Interviewer: How does a nanobody grip a surface that mixes oily side chains, an exposed strand backbone and charged helices?

Designer: That is the problem at this site on a DUF2922 domain-containing protein from Clostridium. Every structure and outcome here is computed, not measured.

Interviewer: The target sequence is: MEYTLAMNFLTESGLKTTLSVSGVKTSLTKDEVNALMDIVISKNIFETNSGDLVKKAGAQLTQRQVTKFDVA

The starting nanobody is: EVQLVESGGGVVQPGGSLRLSCAASGSISHILMMAWYRQAPGKQRELVALILGDNLIRSADSVKGRFTISRVNAKDTVYLQMNSLRPEDTALYYCYMLDLSGRRLIEYWGQGTLVTVSS

Computed backbone of the complex, before any changes:
Amino acid sequence: MEYTLAMNFLTESGLKTTLSVSGVKTSLTKDEVNALMDIVISKNIFETNSGDLVKKAGAQLTQRQVTKFDVA
Amino acid sequence: EVQLVESGGGVVQPGGSLRLSCAASGSISHILMMAWYRQAPGKQRELVALILGDNLIRSADSVKGRFTISRVNAKDTVYLQMNSLRPEDTALYYCYMLDLSGRRLIEYWGQGTLVTVSS
């Protein structure tokens, strides 16, 4: 199973922006997503043209499941 | 117990290259983030480069185009390729990993490896 985490933030100017993280191999809880988003803000390296990321504005976790068939 | 073991530091001339490596050992589950930090004498620790998941890479402006972070998930290993080194890159370089273990996000730090760039 593979997950994509979309994290929505507000910038200093109030613009909403999204970081989409791929390669997540397990589901994430609300608490884990919250903690990850706090860490992303504290790292302060994902800044945008509208300023630093300063506030959490939501998140979505998308699960992708692929079933492959080995057909002759 | 998890240990981060850095290697690859040393003394190099300006314009030279070094490759730092950091391997995690112990009970690692799913590392979501890997990064390199550095701290020069008399300065605060600063982020050098970071990889989140397998796709989001960010580097400090001072090292863009010269330093490249990469990860090898099969070995729980992160690398920092440092090219065109300058004296101002002299610092103690720390490995950082964020692991999701037992439904908890746990931050691990290495002890650091020294890089000295001098003529």

Numbering runs sequentially along each chain, not by an antibody scheme. What does H30Q/L56I/S101P do?

Designer: It outperforms the start in silico and becomes the running best. In CDR1, Q30 keeps histidine's hydrogen bond to the target's K25 backbone, and trades contact with V24 for a hydrogen bond to T26. In CDR2, I56 covers target L19, V21 and F46 as leucine does, while CDR3 position 101 has no stable partner either way. The added bond may contribute, but no swap is isolated.

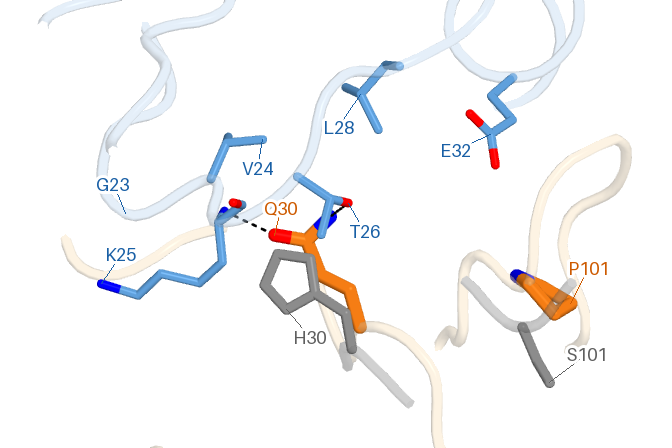
H30Q and S101P near target K25, T26 and E32, with old side chains gray, new ones orange and target residues blue. The close-ups each come from a single predicted structure, whose polar contacts are dashed; the text counts only contacts that most of the models share.

Interviewer: What about G102Y, in CDR3?

Designer: Predicted affinity is about the same, so glycine stays. It only grazes target E32, and the tyrosine ring finds no lasting contact.

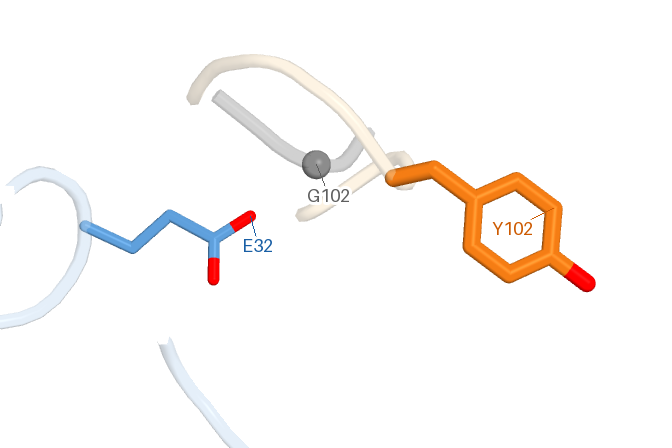
G102Y beside target E32.

Interviewer: And R58P/Y96L/L100F?

Designer: The modelled interface deteriorates sharply. Beforehand, CDR2's R58 rests on target F46, and CDR3's Y96 and L100 on target K43 and E32. The variant cannot be placed reliably, so blame is unassigned, though proline could distort the CDR2 backbone.

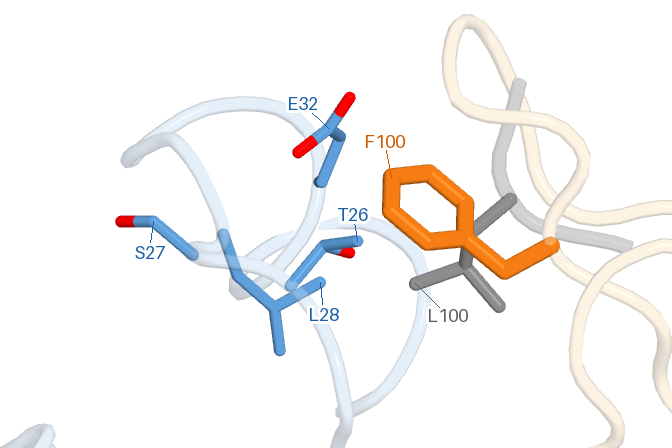
L100F near target L28 and E32.

Interviewer: How does N55K fare?

Designer: It is expected to hurt. In CDR2, N55 hydrogen-bonds to the target backbone at S20 and S22, and to the S22 side chain. Lysine keeps none of this, and neighboring I56 loses target L19, V21 and F46. A short amide that both donates and accepts hydrogen bonds seems to fit this strand better than a long, charged chain.

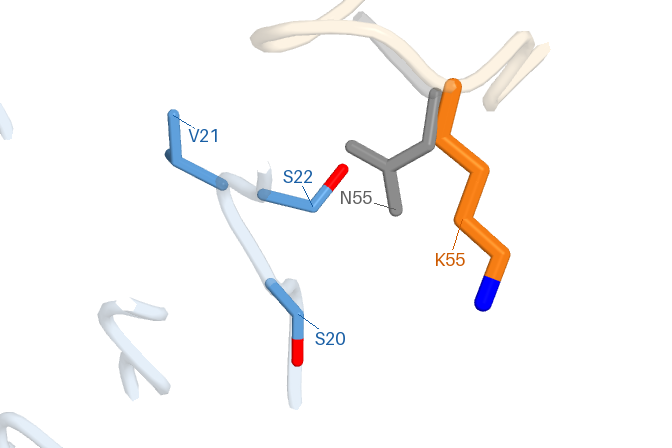
N55K beside target S20, V21 and S22.

Interviewer: What happens with L100V?

Designer: Predicted affinity is higher, and the swap is carried forward. Valine still lies against target E32, which the binder's L105 now reaches too. The shorter side chain may let CDR3 settle closer to the helix.

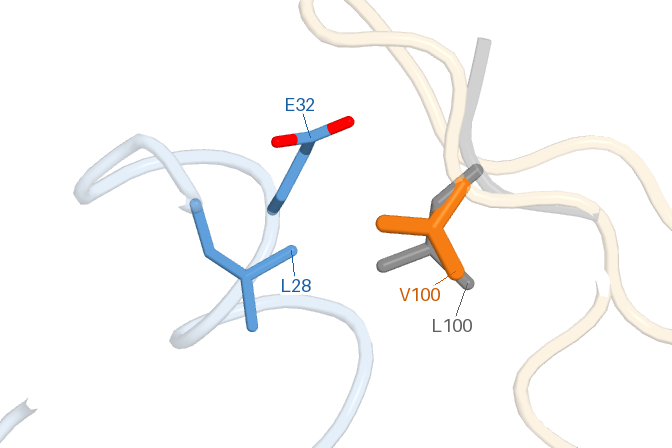
L100V near target L28 and E32.

Interviewer: And N55H?

Designer: It underperforms in silico. Histidine merely brushes target S22, without asparagine's hydrogen bonds, and the binder's D54 loses its backbone pairing with S22. Binder M33 gains contact with target I45, evidently not enough. Polarity alone seems insufficient here; the amide's geometry probably matters.

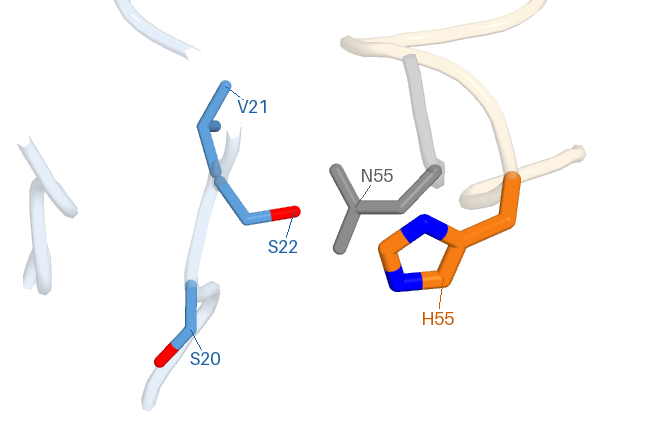
N55H beside target S20, V21 and S22.

Interviewer: What does Q30I/L50A/N55L give?

Designer: Much lower predicted affinity, with no dependable binding arrangement. Nonpolar side chains cannot reproduce the hydrogen bonds of Q30 to target K25 and T26, or of N55 to target S20 and S22. Alanine also shortens the CDR2 side chain that meets target F46. Any of these could matter.

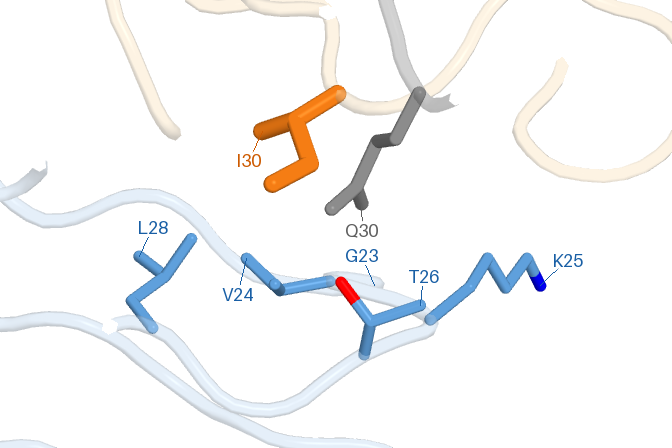
Q30I near target K25 and T26.

Interviewer: How about L32E/R58N/S59R?

Designer: It is expected to hurt badly, and the docking becomes uncertain. In the running best, CDR1's L32 skims target V21, V24, L28 and L36, R58 leans on target I45 and F46, and S59 just reaches I45. Placing glutamate by an oily patch is one plausible cost, and losing arginine's long chain is another.

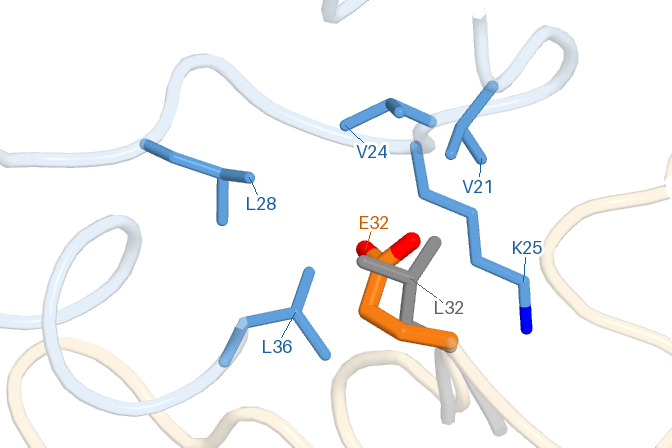
L32E near target V21, V24, L28 and L36.

Interviewer: And L32K/N55R/Y96F?

Designer: It underperforms heavily in silico, leaving no trustworthy complex. Lysine brings charge toward that same patch, arginine replaces the strand-binding amide, and the ring against target K43 loses its hydroxyl. Their effects cannot be separated.

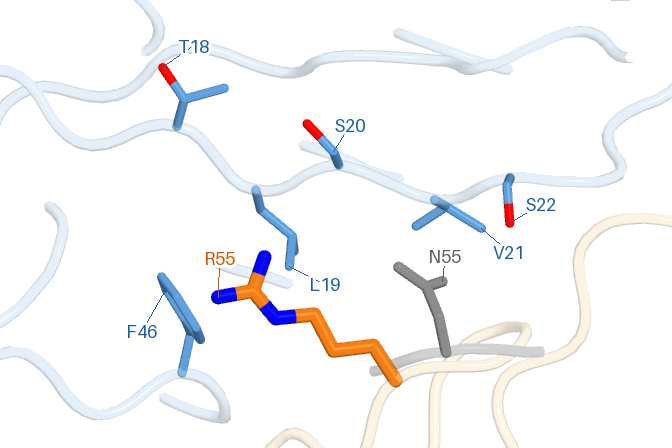
N55R near target S20, V21 and S22.

Interviewer: What comes of L32W/I56W/P101N?

Designer: The modelled interface deteriorates severely, and the binder's placement is unresolved. The tryptophans are hydrophobic but may be too bulky where L32 approaches target V24 and L28 and I56 covers target L19, V21 and F46. P101 only grazes target E32, though replacing it could loosen CDR3.

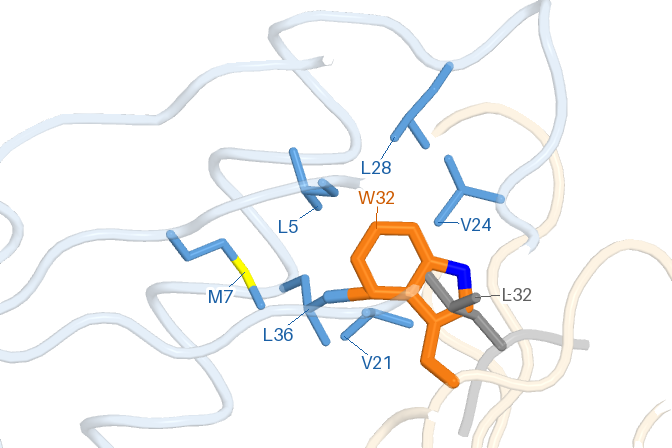
L32W near target V21, V24, L28 and L36.

Interviewer: And G53R/S59V/L98I?

Designer: Predicted affinity is far lower, with no reliable new contacts to inspect. CDR2's G53 lies close to target V21 and S22, where arginine may lack room. The other swaps introduce branching near the backbone, at position 59 by target I45 and at position 98 against target I39.

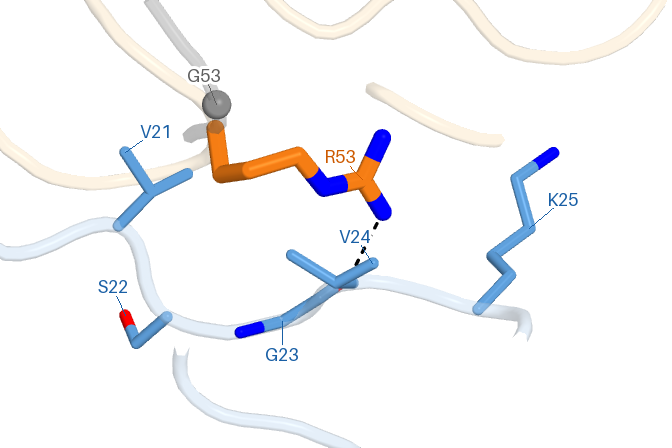
G53R near target V21 and S22.

Interviewer: What does Q30R/D54P/N55D do?

Designer: It is expected to hurt greatly, and no convincing complex emerges. All three original residues hydrogen-bond to the target stretch from S20 to T26. Proline lacks a backbone NH, aspartate lacks asparagine's donor group, and arginine brings positive charge near target K25, so each is suspect.

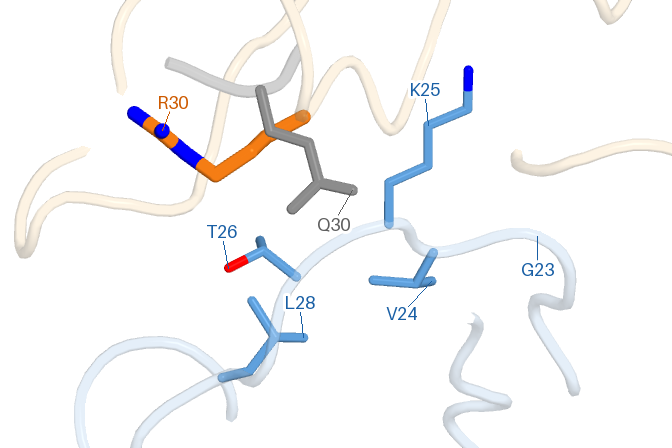
Q30R near target K25 and T26.

Interviewer: How does Q30Y/L52V/L98M compare?

Designer: It underperforms in silico by a wide margin. It alters Q30's hydrogen-bonding group, shortens CDR2's L52 over target V21 and F46, and puts a more flexible chain by target I39. With the variant's position uncertain, the contacts cannot identify a cause.

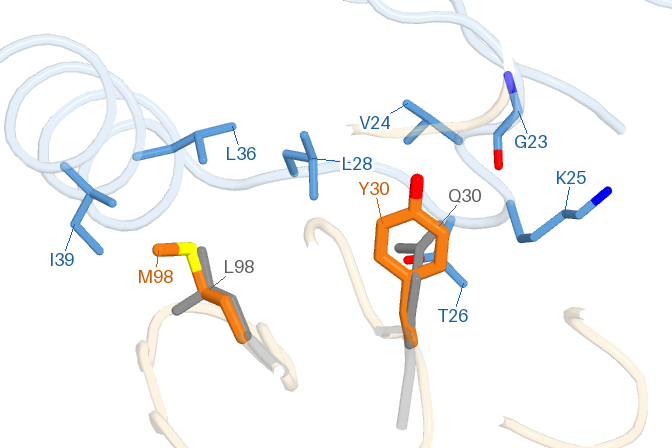
Q30Y and L98M, laid onto the earlier design's pose, near target K25, T26 and I39.

Interviewer: And L32V/M33Y/G102Y?

Designer: The modelled interface deteriorates markedly. V32 retains only a light touch on target L36, position 33 shifts from target I39 to I45, and binder L50 loses target F46. The backbone hydrogen bond to target E32 passes from G102 to R103. G102Y alone is neutral in an earlier background, which tentatively points to the CDR1 swaps.

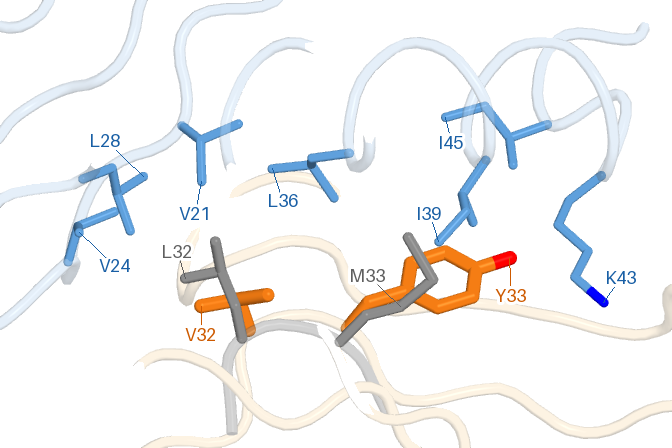
M33Y and L32V near target L36, I39 and I45.

Interviewer: What about I56L/R103G/L105T?

Designer: The modelled interface improves, making this the running best. The restored L56 adds target S20 to its contacts. In CDR3, R103 only brushes target E32, whereas glycine skims D31, E32 and A35. Position 105 moves from target E32, A35 and L36 to I39. Meanwhile binder L32 settles onto target V24 and L28, and Q30 exchanges packing against target K25 for a bond to the T26 backbone. Smaller CDR3 side chains may allow closer seating, but no single swap earns the credit.

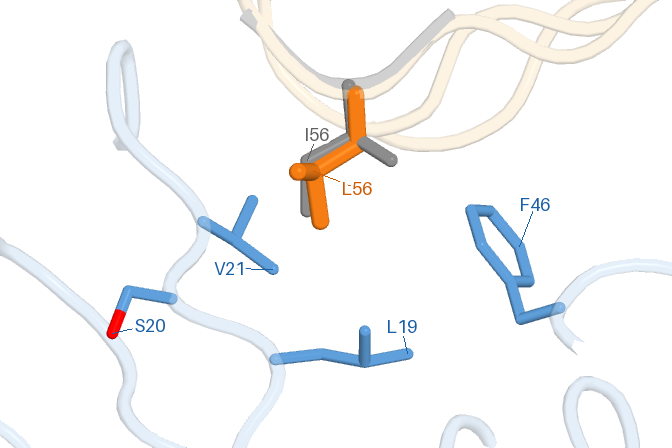
I56L near target L19, S20, V21 and F46.

Interviewer: And L52P?

Designer: Predicted affinity is much lower. Leucine bridges target V21, L36 and F46, while proline scarcely reaches V21 and F46. Binder N55 and Q30 lose their bonds to the target's S20 and T26 backbones, and M33 slides from target I39 to L36. Lost hydrophobic bulk, a constrained backbone or both probably unsettle the wider interface.

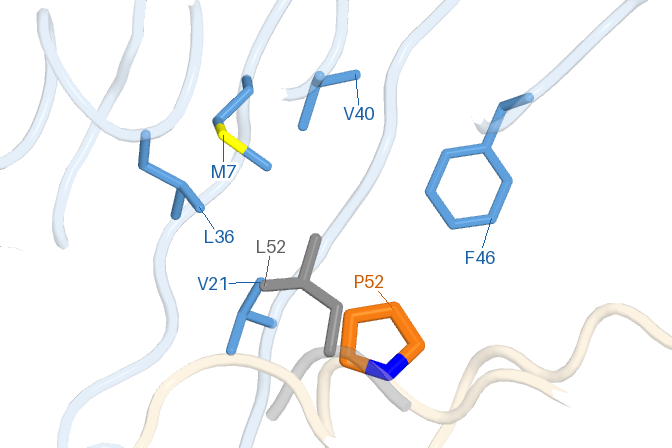
L52P near target V21, L36 and F46.

Interviewer: Which design comes out best overall?

Designer: The one carrying H30Q/L100V/S101P/R103G/L105T, with position 56 back at leucine. It far outperforms the start in silico, and its interface is confidently predicted.

Its sequence is: EVQLVESGGGVVQPGGSLRLSCAASGSISQILMMAWYRQAPGKQRELVALILGDNLIRSADSVKGRFTISRVNAKDTVYLQMNSLRPEDTALYYCYMLDVPGGRTIEYWGQGTLVTVSS

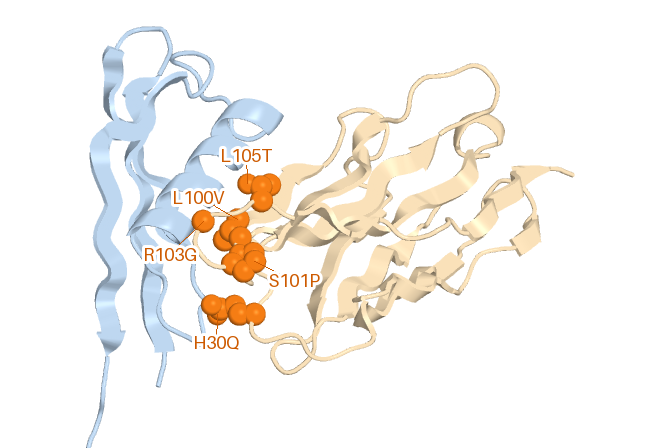
The final complex, with the target pale blue, the binder pale orange and side chains that differ from the start as orange spheres.

Interviewer: So what does this target want from a binder?

Designer: The predictions favor a hydrophobic center edged by well-placed hydrogen bonds. Binder leucines 50, 52 and 56 cover the patch around target V21 and F46, while D54 and N55 fasten the stretch from target S20 to S22. Single swaps support L52 and N55 most directly. In CDR1, glutamine at 30 bonds to target K25 and T26, and leucine at 32 meets target V24 and L28.

Along the helix, binder M33, L98 and T105 gather around target I39, Y96 rests on target K43, and E107 forms a salt bridge with that lysine. Compact CDR3 residues appear preferable near target E32, most clearly valine at 100.

The predictions argue against proline at 52 and against replacing the amide at 55. Charge or extra bulk at 32 also looks unfavorable, though that evidence comes only from combined swaps.